Mutational analysis of a nanobody directed at an MpsC domain-containing protein

The target was the Na+-translocating membrane potential-generating system MpsC domain-containing protein from Cyanophyceae.

Target sequence: MEKQLYNLHPLKAPIENEVRRLFKIALGYELCQVECRVLESFDIVINVERRYSATESFLLQQCQPELAYDIGLTINQTLKGKLALSLIREFDLGVVEISLLEPATPRNFGLFVLIDRQPAKLSYLAGSK

Starting nanobody sequence: QVQLVESGGGLVQVGGSLRLSCVVSGSVSNIFLMGWYRQAPGKRREMVADILKFGYKDYAGSVKGRFTISRDNAKKTSYLQMNNVKPEDTGVYYCRLYRGGSYWGQGTQVTVSS

The two are predicted to dock like this:
Amino acid sequence: MEKQLYNLHPLKAPIENEVRRLFKIALGYELCQVECRVLESFDIVINVERRYSATESFLLQQCQPELAYDIGLTINQTLKGKLALSLIREFDLGVVEISLLEPATPRNFGLFVLIDRQPAKLSYLAGSK
Amino acid sequence: QVQLVESGGGLVQVGGSLRLSCVVSGSVSNIFLMGWYRQAPGKRREMVADILKFGYKDYAGSVKGRFTISRDNAKKTSYLQMNNVKPEDTGVYYCRLYRGGSYWGQGTQVTVSS
């Protein structure tokens, strides 16, 4: 029972690519790593490792690590909003909630996406075997 | 059953202001995305503004700085404040609720006159 199931969710790669695209637009360079996992509940977990933005790097060089940290969290909150809109608009997903998972740092964090399980939208997720 | 009822449309002079409202009724909760779309005669329906439950907003470029979307989650209501309206803002404005698919209101006409 291991044939196509391990790499199977057709939303995994497209969502990972969209996350990369949104971060590249916002930060001006590519992410280090992104992994999307579609759970048995059809909820989605996205793990991100990113580089410092230019603003974060500058603040660290100026010995202002507390401000750099706050800016980093703000960047991630903004990208969360952009991603939520994209999941709804481009992927037609029934997003109920999207949240940053703890523990997190500005450069290493997870997103949890809670999906509405109405039959019409669940068939989109399931039919992509 | 879910119903979306728009109100506040009408005739407005160029440069004027108008406030649209959309009330969602029926057995629905946790409305994550509410939005406004518009359609001019002979054109496709286009996004005007979206607002997420946690307050993140997005606007079409043609309305940035002039329109403001807001929502009252307790009342299941969204608002579109239209300021400094232009003739190209003329059209039917539709409220949108997204929940595993799109739900649309019947629309409210906005006509900008000079």

All structures and binding outcomes described here are computed predictions, not measurements.

1. After D58Y, the binder was predicted to bind far more loosely than the starting design, which remained the current lead. In CDR2, D58 had rested against target L85 and formed a salt bridge with target R89. With tyrosine, the complex could not be modelled reliably, suggesting that this charge pair helped anchor the binder.

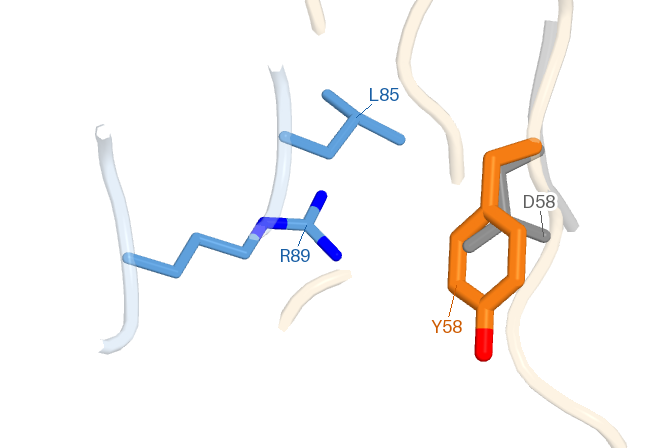
D58Y beside target L85 and R89, with the old side chain in gray, the new one in orange and target residues in blue. The close-ups each come from a single predicted structure, whose polar contacts are dashed; the text follows the consensus of the predictions, so the two can differ.

2. Variant L33M was predicted to preserve affinity and was not adopted. The CDR1 leucine had lain against target L85 and I88, whereas methionine only grazed L85. A new hydrogen bond from binder Y98 to the backbone of target V95 may have offset the lost packing.

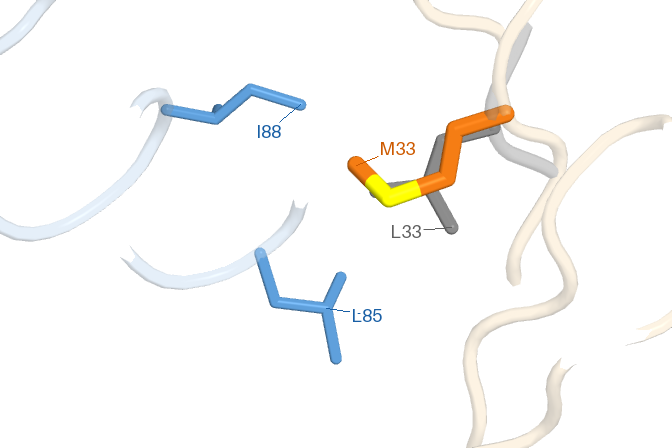
L33M with target L85 and I88.

3. Predicted affinity for F32R was severely compromised, and the mutation was discarded. F32 in CDR1 had bridged the target's helix (A84, I88) and the neighbouring loop and strand (V95, V96, E97, I98). Arginine gave no dependable binding mode, probably because this largely hydrophobic patch accommodates a buried charge poorly.

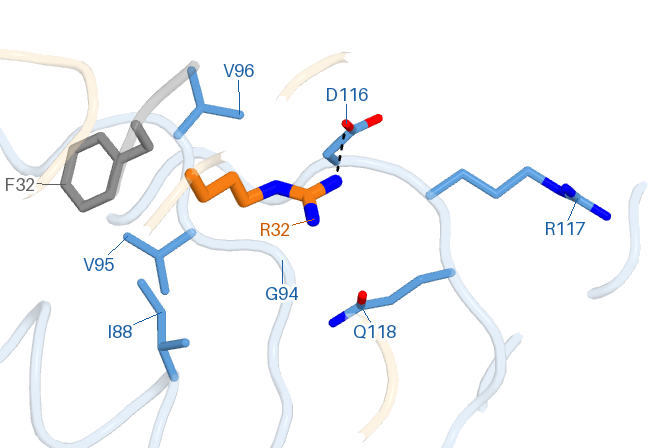
F32R with target residues including I88, V95 and V96.

4. Where Y98V was made, predicted affinity climbed, and the variant became the current lead. Both side chains at this CDR3 position contacted target I88, but with valine the binder shifted. Its framework residue M47 met target R89, and its G100 formed a backbone-to-backbone hydrogen bond with target V95, while its R99 lost a salt bridge to target D116. The smaller side chain may have allowed a better overall fit.

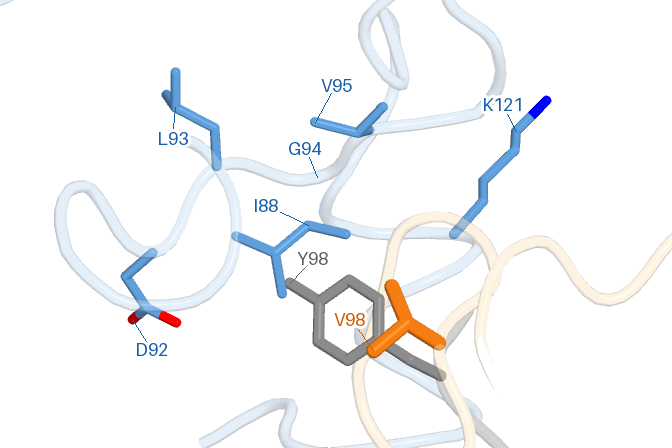
Y98V with target residues including I88, L93 and V95.

5. After Y56H, modelled binding was looser, so tyrosine was retained. Y56 in CDR2 had stretched along target helix residues T78, G81, K82 and L85. Histidine reached only G81 and L85, and binder M47 lost contact with target R89. The smaller ring probably covered too little of the helix.

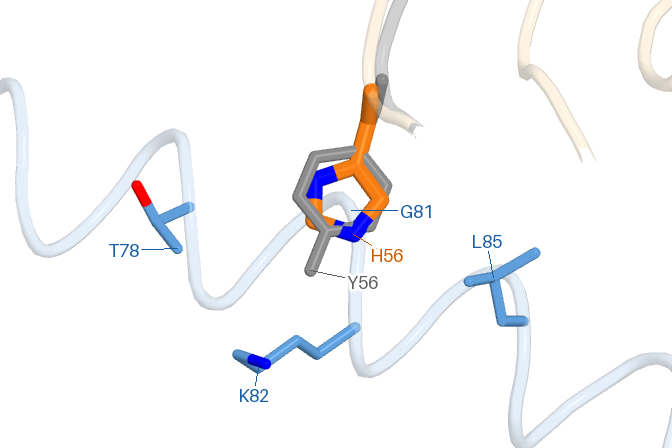
Y56H with target T78, G81, K82 and L85.

6. Variant R99K was predicted to enhance affinity and became the current lead, now Y98V+R99K. In CDR3, arginine had merely brushed target V95, whereas lysine settled against target V96. With the arginine's salt bridge already gone, a slimmer side chain may have suited the shifted loop better.

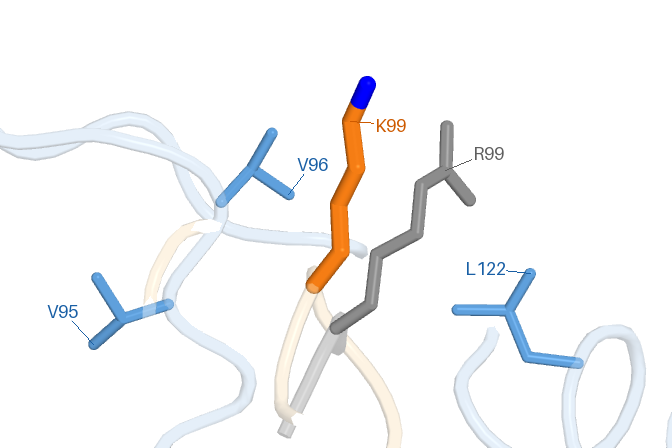
R99K with target V95, V96 and L122.

7. Computed affinity for V98T was greatly reduced, and valine stayed. Threonine did not maintain valine's contact with target I88. Binder M47, K99 and G100 also lost their respective interactions with target R89, V96 and V95. Since threonine resembles valine in shape, the likely cause was a hydroxyl replacing a methyl group beside a hydrophobic partner.

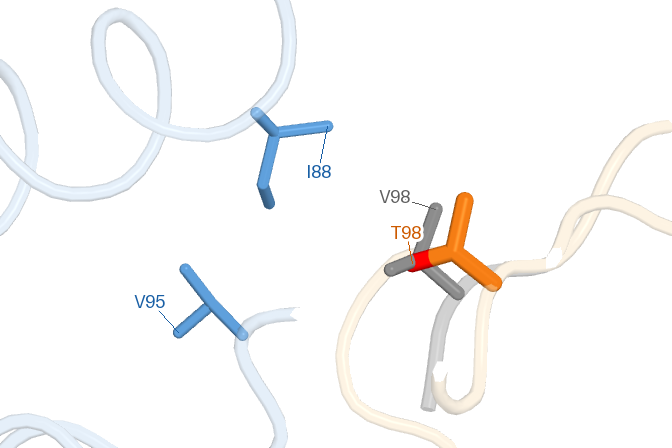
V98T with target I88 and V95.

8. Where F32L+G100E+Y103A was introduced, predicted affinity fell steeply, and the current lead was kept. No reliable complex emerged. Binder F32 had covered the hydrophobic patch and G100 had bonded to the target V95 backbone, while Y103 in CDR3 had no persistent contact. Removing the F32 ring or the glycine could have been costly, but this variant did not separate the effects.

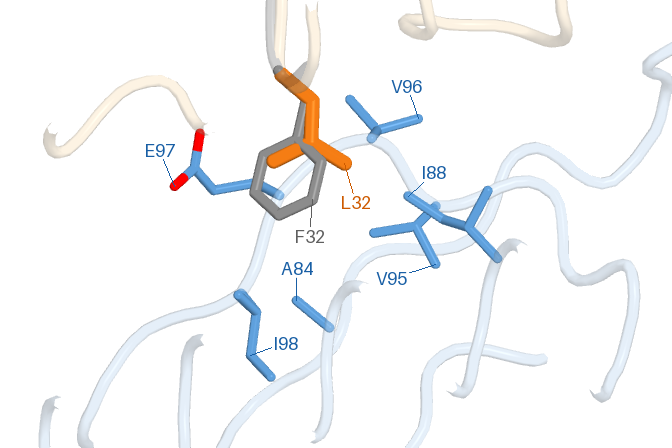
F32L, with the variant overlaid on the earlier design's pose, beside target A84, I88 and V95 to I98.

9. After K99H, the binder was expected to bind much as before, and lysine was retained. Histidine exchanged lysine's packing against target V96 for glancing contacts with target V95, V96 and D116. Firm contact with V96 therefore appeared dispensable.

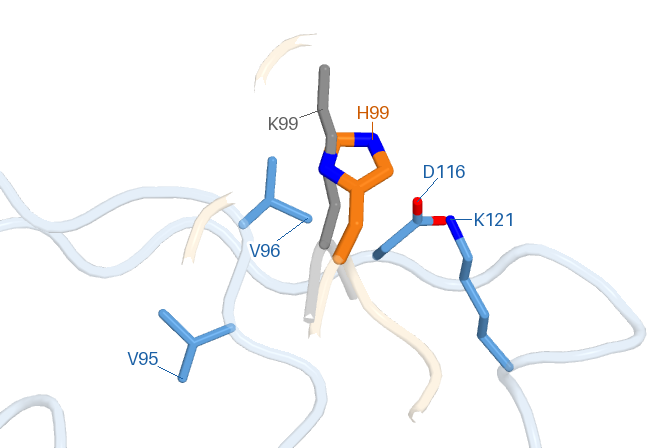
K99H with target V95, V96, D116 and K121.

10. Variant R96W+G100L+G101W was predicted to lower affinity sharply and was set aside. In CDR3, R96 and G101 had only skimmed target I88 and D116, respectively, while G100 supplied the backbone hydrogen bond to target V95. The variant could not be placed with confidence. Three bulky hydrophobic residues may have distorted or crowded the loop, although none could be blamed individually.

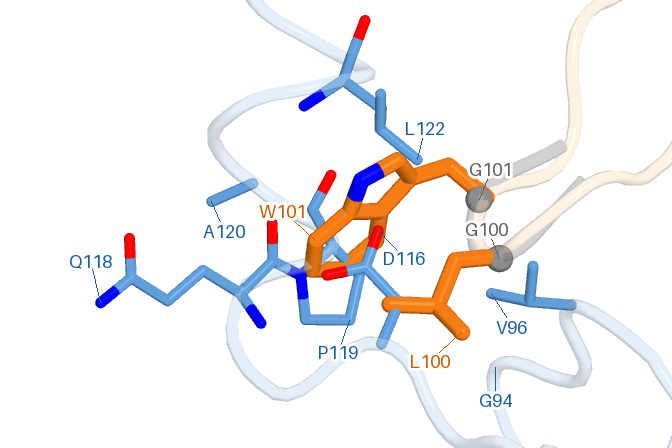
G100L and G101W, overlaid on the earlier design's pose, with target residues including G94, V96 and D116.

11. Predicted affinity for Y56W was heavily compromised, leaving the current lead unchanged. Tryptophan still lay against target G81, K82 and L85, but lacked the contact with target T78 and the hydrogen bond to K82 that tyrosine made in the current lead. Together with Y56H, this suggested that the site favored tyrosine's particular shape and hydroxyl over aromatic character alone.

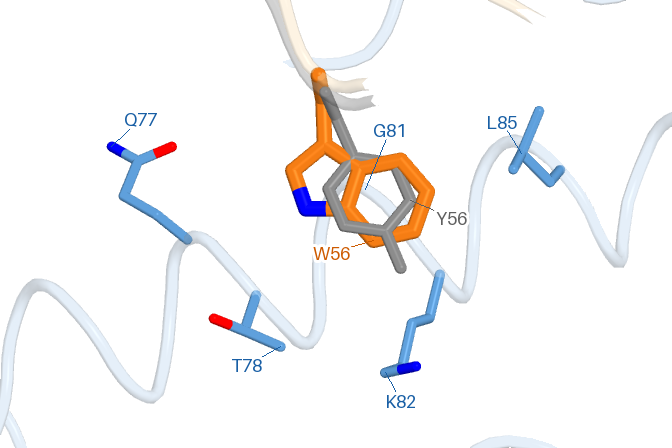
Y56W with target Q77, T78, G81, K82 and L85.

12. Where K99F was made, computed affinity slipped, and lysine again stayed. Phenylalanine lost the packing against target V96 and only grazed target V95. Because histidine had been tolerated with similarly light contacts, packing alone did not explain the decline. This position may prefer a polar side chain less bulky than arginine.

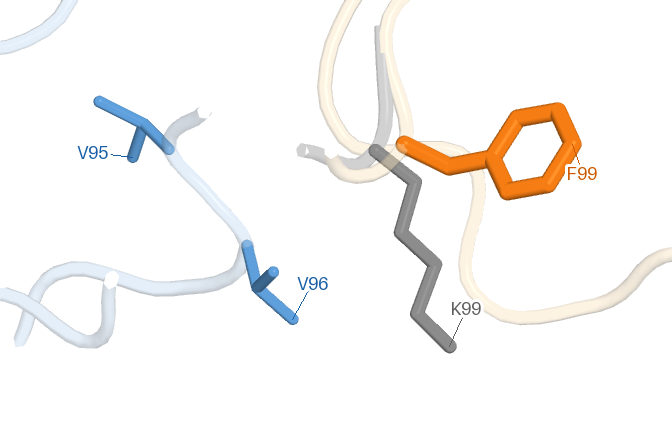
K99F with target V95 and V96.

13. After L52M, predicted binding was much weaker, and the mutation was dropped. The CDR2 leucine had contacted target G81 and L85, whereas methionine contacted target A84 and L85, and binder D50 gained packing against L85. Branched leucine may better fill the space over G81, which has no side chain, though the contacts did not account for so large a loss.

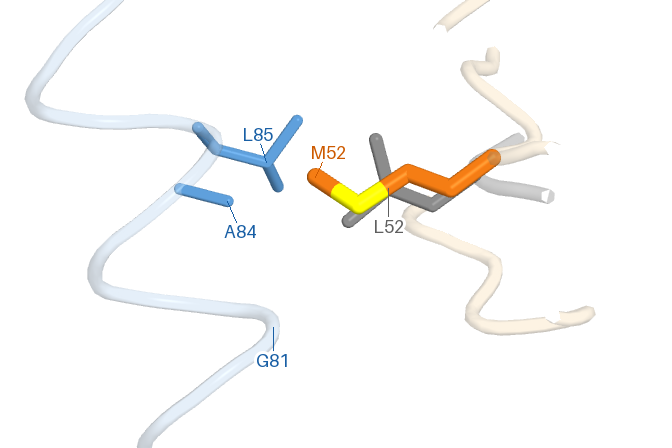
L52M with target G81, A84 and L85.

14. Variant F54I+Y56K+D58Y was computed to be strongly affinity-lowering and was not carried forward. In CDR2, F54 had lain against target K80, G81 and I98, Y56 had followed the target helix, and D58 had paired with target R89. No credible binding mode remained. D58Y alone had been very damaging in the starting design and might have sufficed here, so the roles of the other two mutations were unresolved.

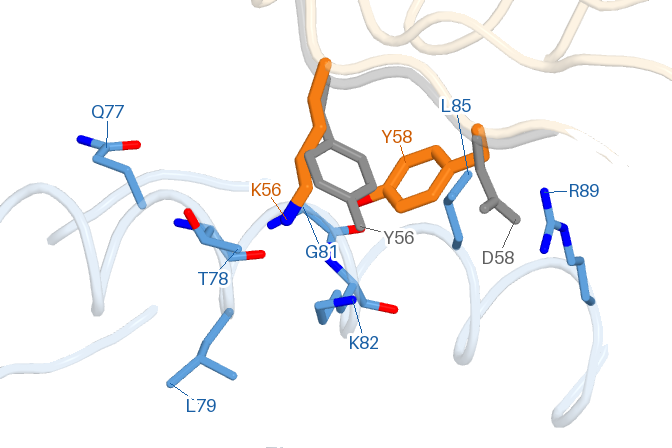
Y56K and D58Y, overlaid on the earlier design's pose, with target residues including K82, L85 and R89.

15. Predicted affinity for V28I+K53S+G101R was improved, and this variant became the current lead. Position 28 in CDR1 made no lasting target contact before or after. K53S in CDR2 removed a salt bridge with target E97, and G101R in CDR3 gave up a faint contact with target D116. None of the new residues engaged the target steadily, so the contacts did not explain the gain, and no single mutation could be credited.

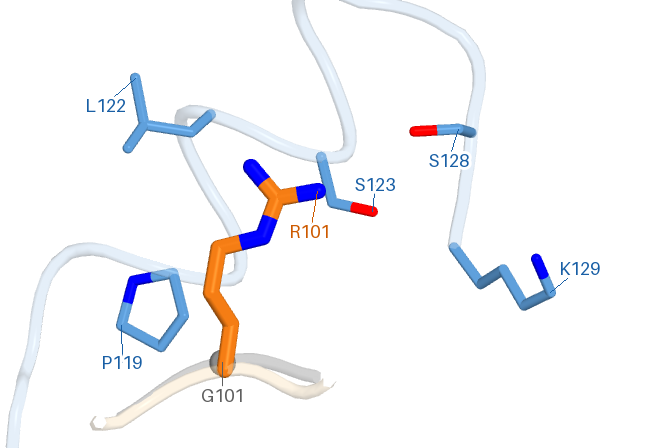
G101R with target residues including P119, L122 and S123.

16. Where G100E was made alone, predicted affinity dropped steeply, and glycine was retained. The backbone hydrogen bond to target V95 disappeared, and glutamate lay near the similarly charged target D116. Binder M47 and K99 lost their packing against target R89 and V96, and binder Y56 lost its hydrogen bond to target K82. Charge repulsion, reduced backbone freedom or both may have unseated the binder, consistent with the declines in both combination variants that replaced G100.

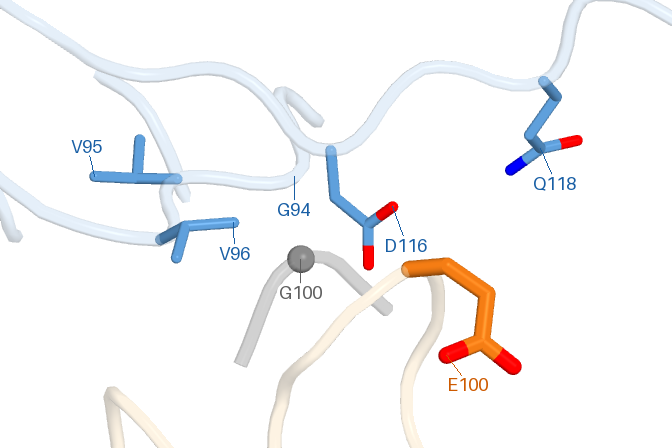
G100E with target residues including V95, V96 and D116.

The best design overall was V28I+K53S+Y98V+R99K+G101R. It was predicted to bind far better than the starting nanobody, and its interface was modelled with confidence.

Final sequence: QVQLVESGGGLVQVGGSLRLSCVVSGSISNIFLMGWYRQAPGKRREMVADILSFGYKDYAGSVKGRFTISRDNAKKTSYLQMNNVKPEDTGVYYCRLVKGRSYWGQGTQVTVSS

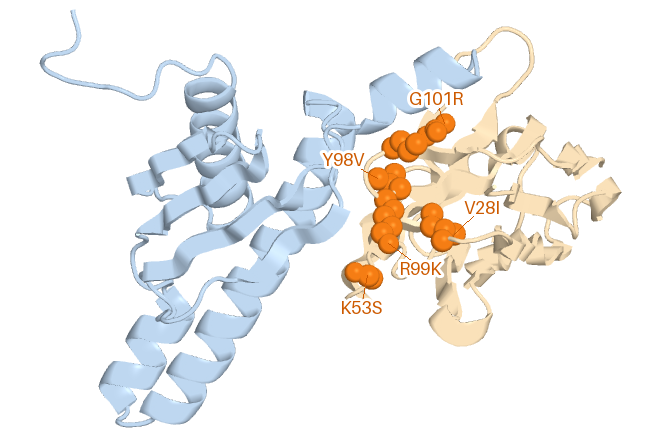
The final complex, with the target in pale blue, the binder in pale orange and side chains that differ from the start as orange spheres.

Taken together, the predictions favored a binder that covered the target helix from T78 to R89 and the adjacent segment from V95 to I98. In CDR1, this meant an aromatic F32 across the hydrophobic patch, supported by leucine or methionine at position 33. In CDR2, it meant branched L52 over target G81 and L85, F54 alongside, and Y56 hydrogen-bonded to target K82. The binder's acidic D50 and D58 paired with target R89, against which binder M47 also rested, although M47, D50 and F54 were never varied alone. In CDR3, the predictions favored a small hydrophobic valine at 98 against target I88, lysine or histidine at 99, and glycine at 100 bonded to the target V95 backbone.

The predictions argued against a positive charge at binder position 32, loss of the acid at 58, threonine at 98, phenylalanine at 99, an acid at 100 near target D116, and several bulky additions to CDR3 at once. Even conservative replacements of binder L52 and Y56 lowered predicted affinity, suggesting that this helix requires a close match in shape as well as chemistry.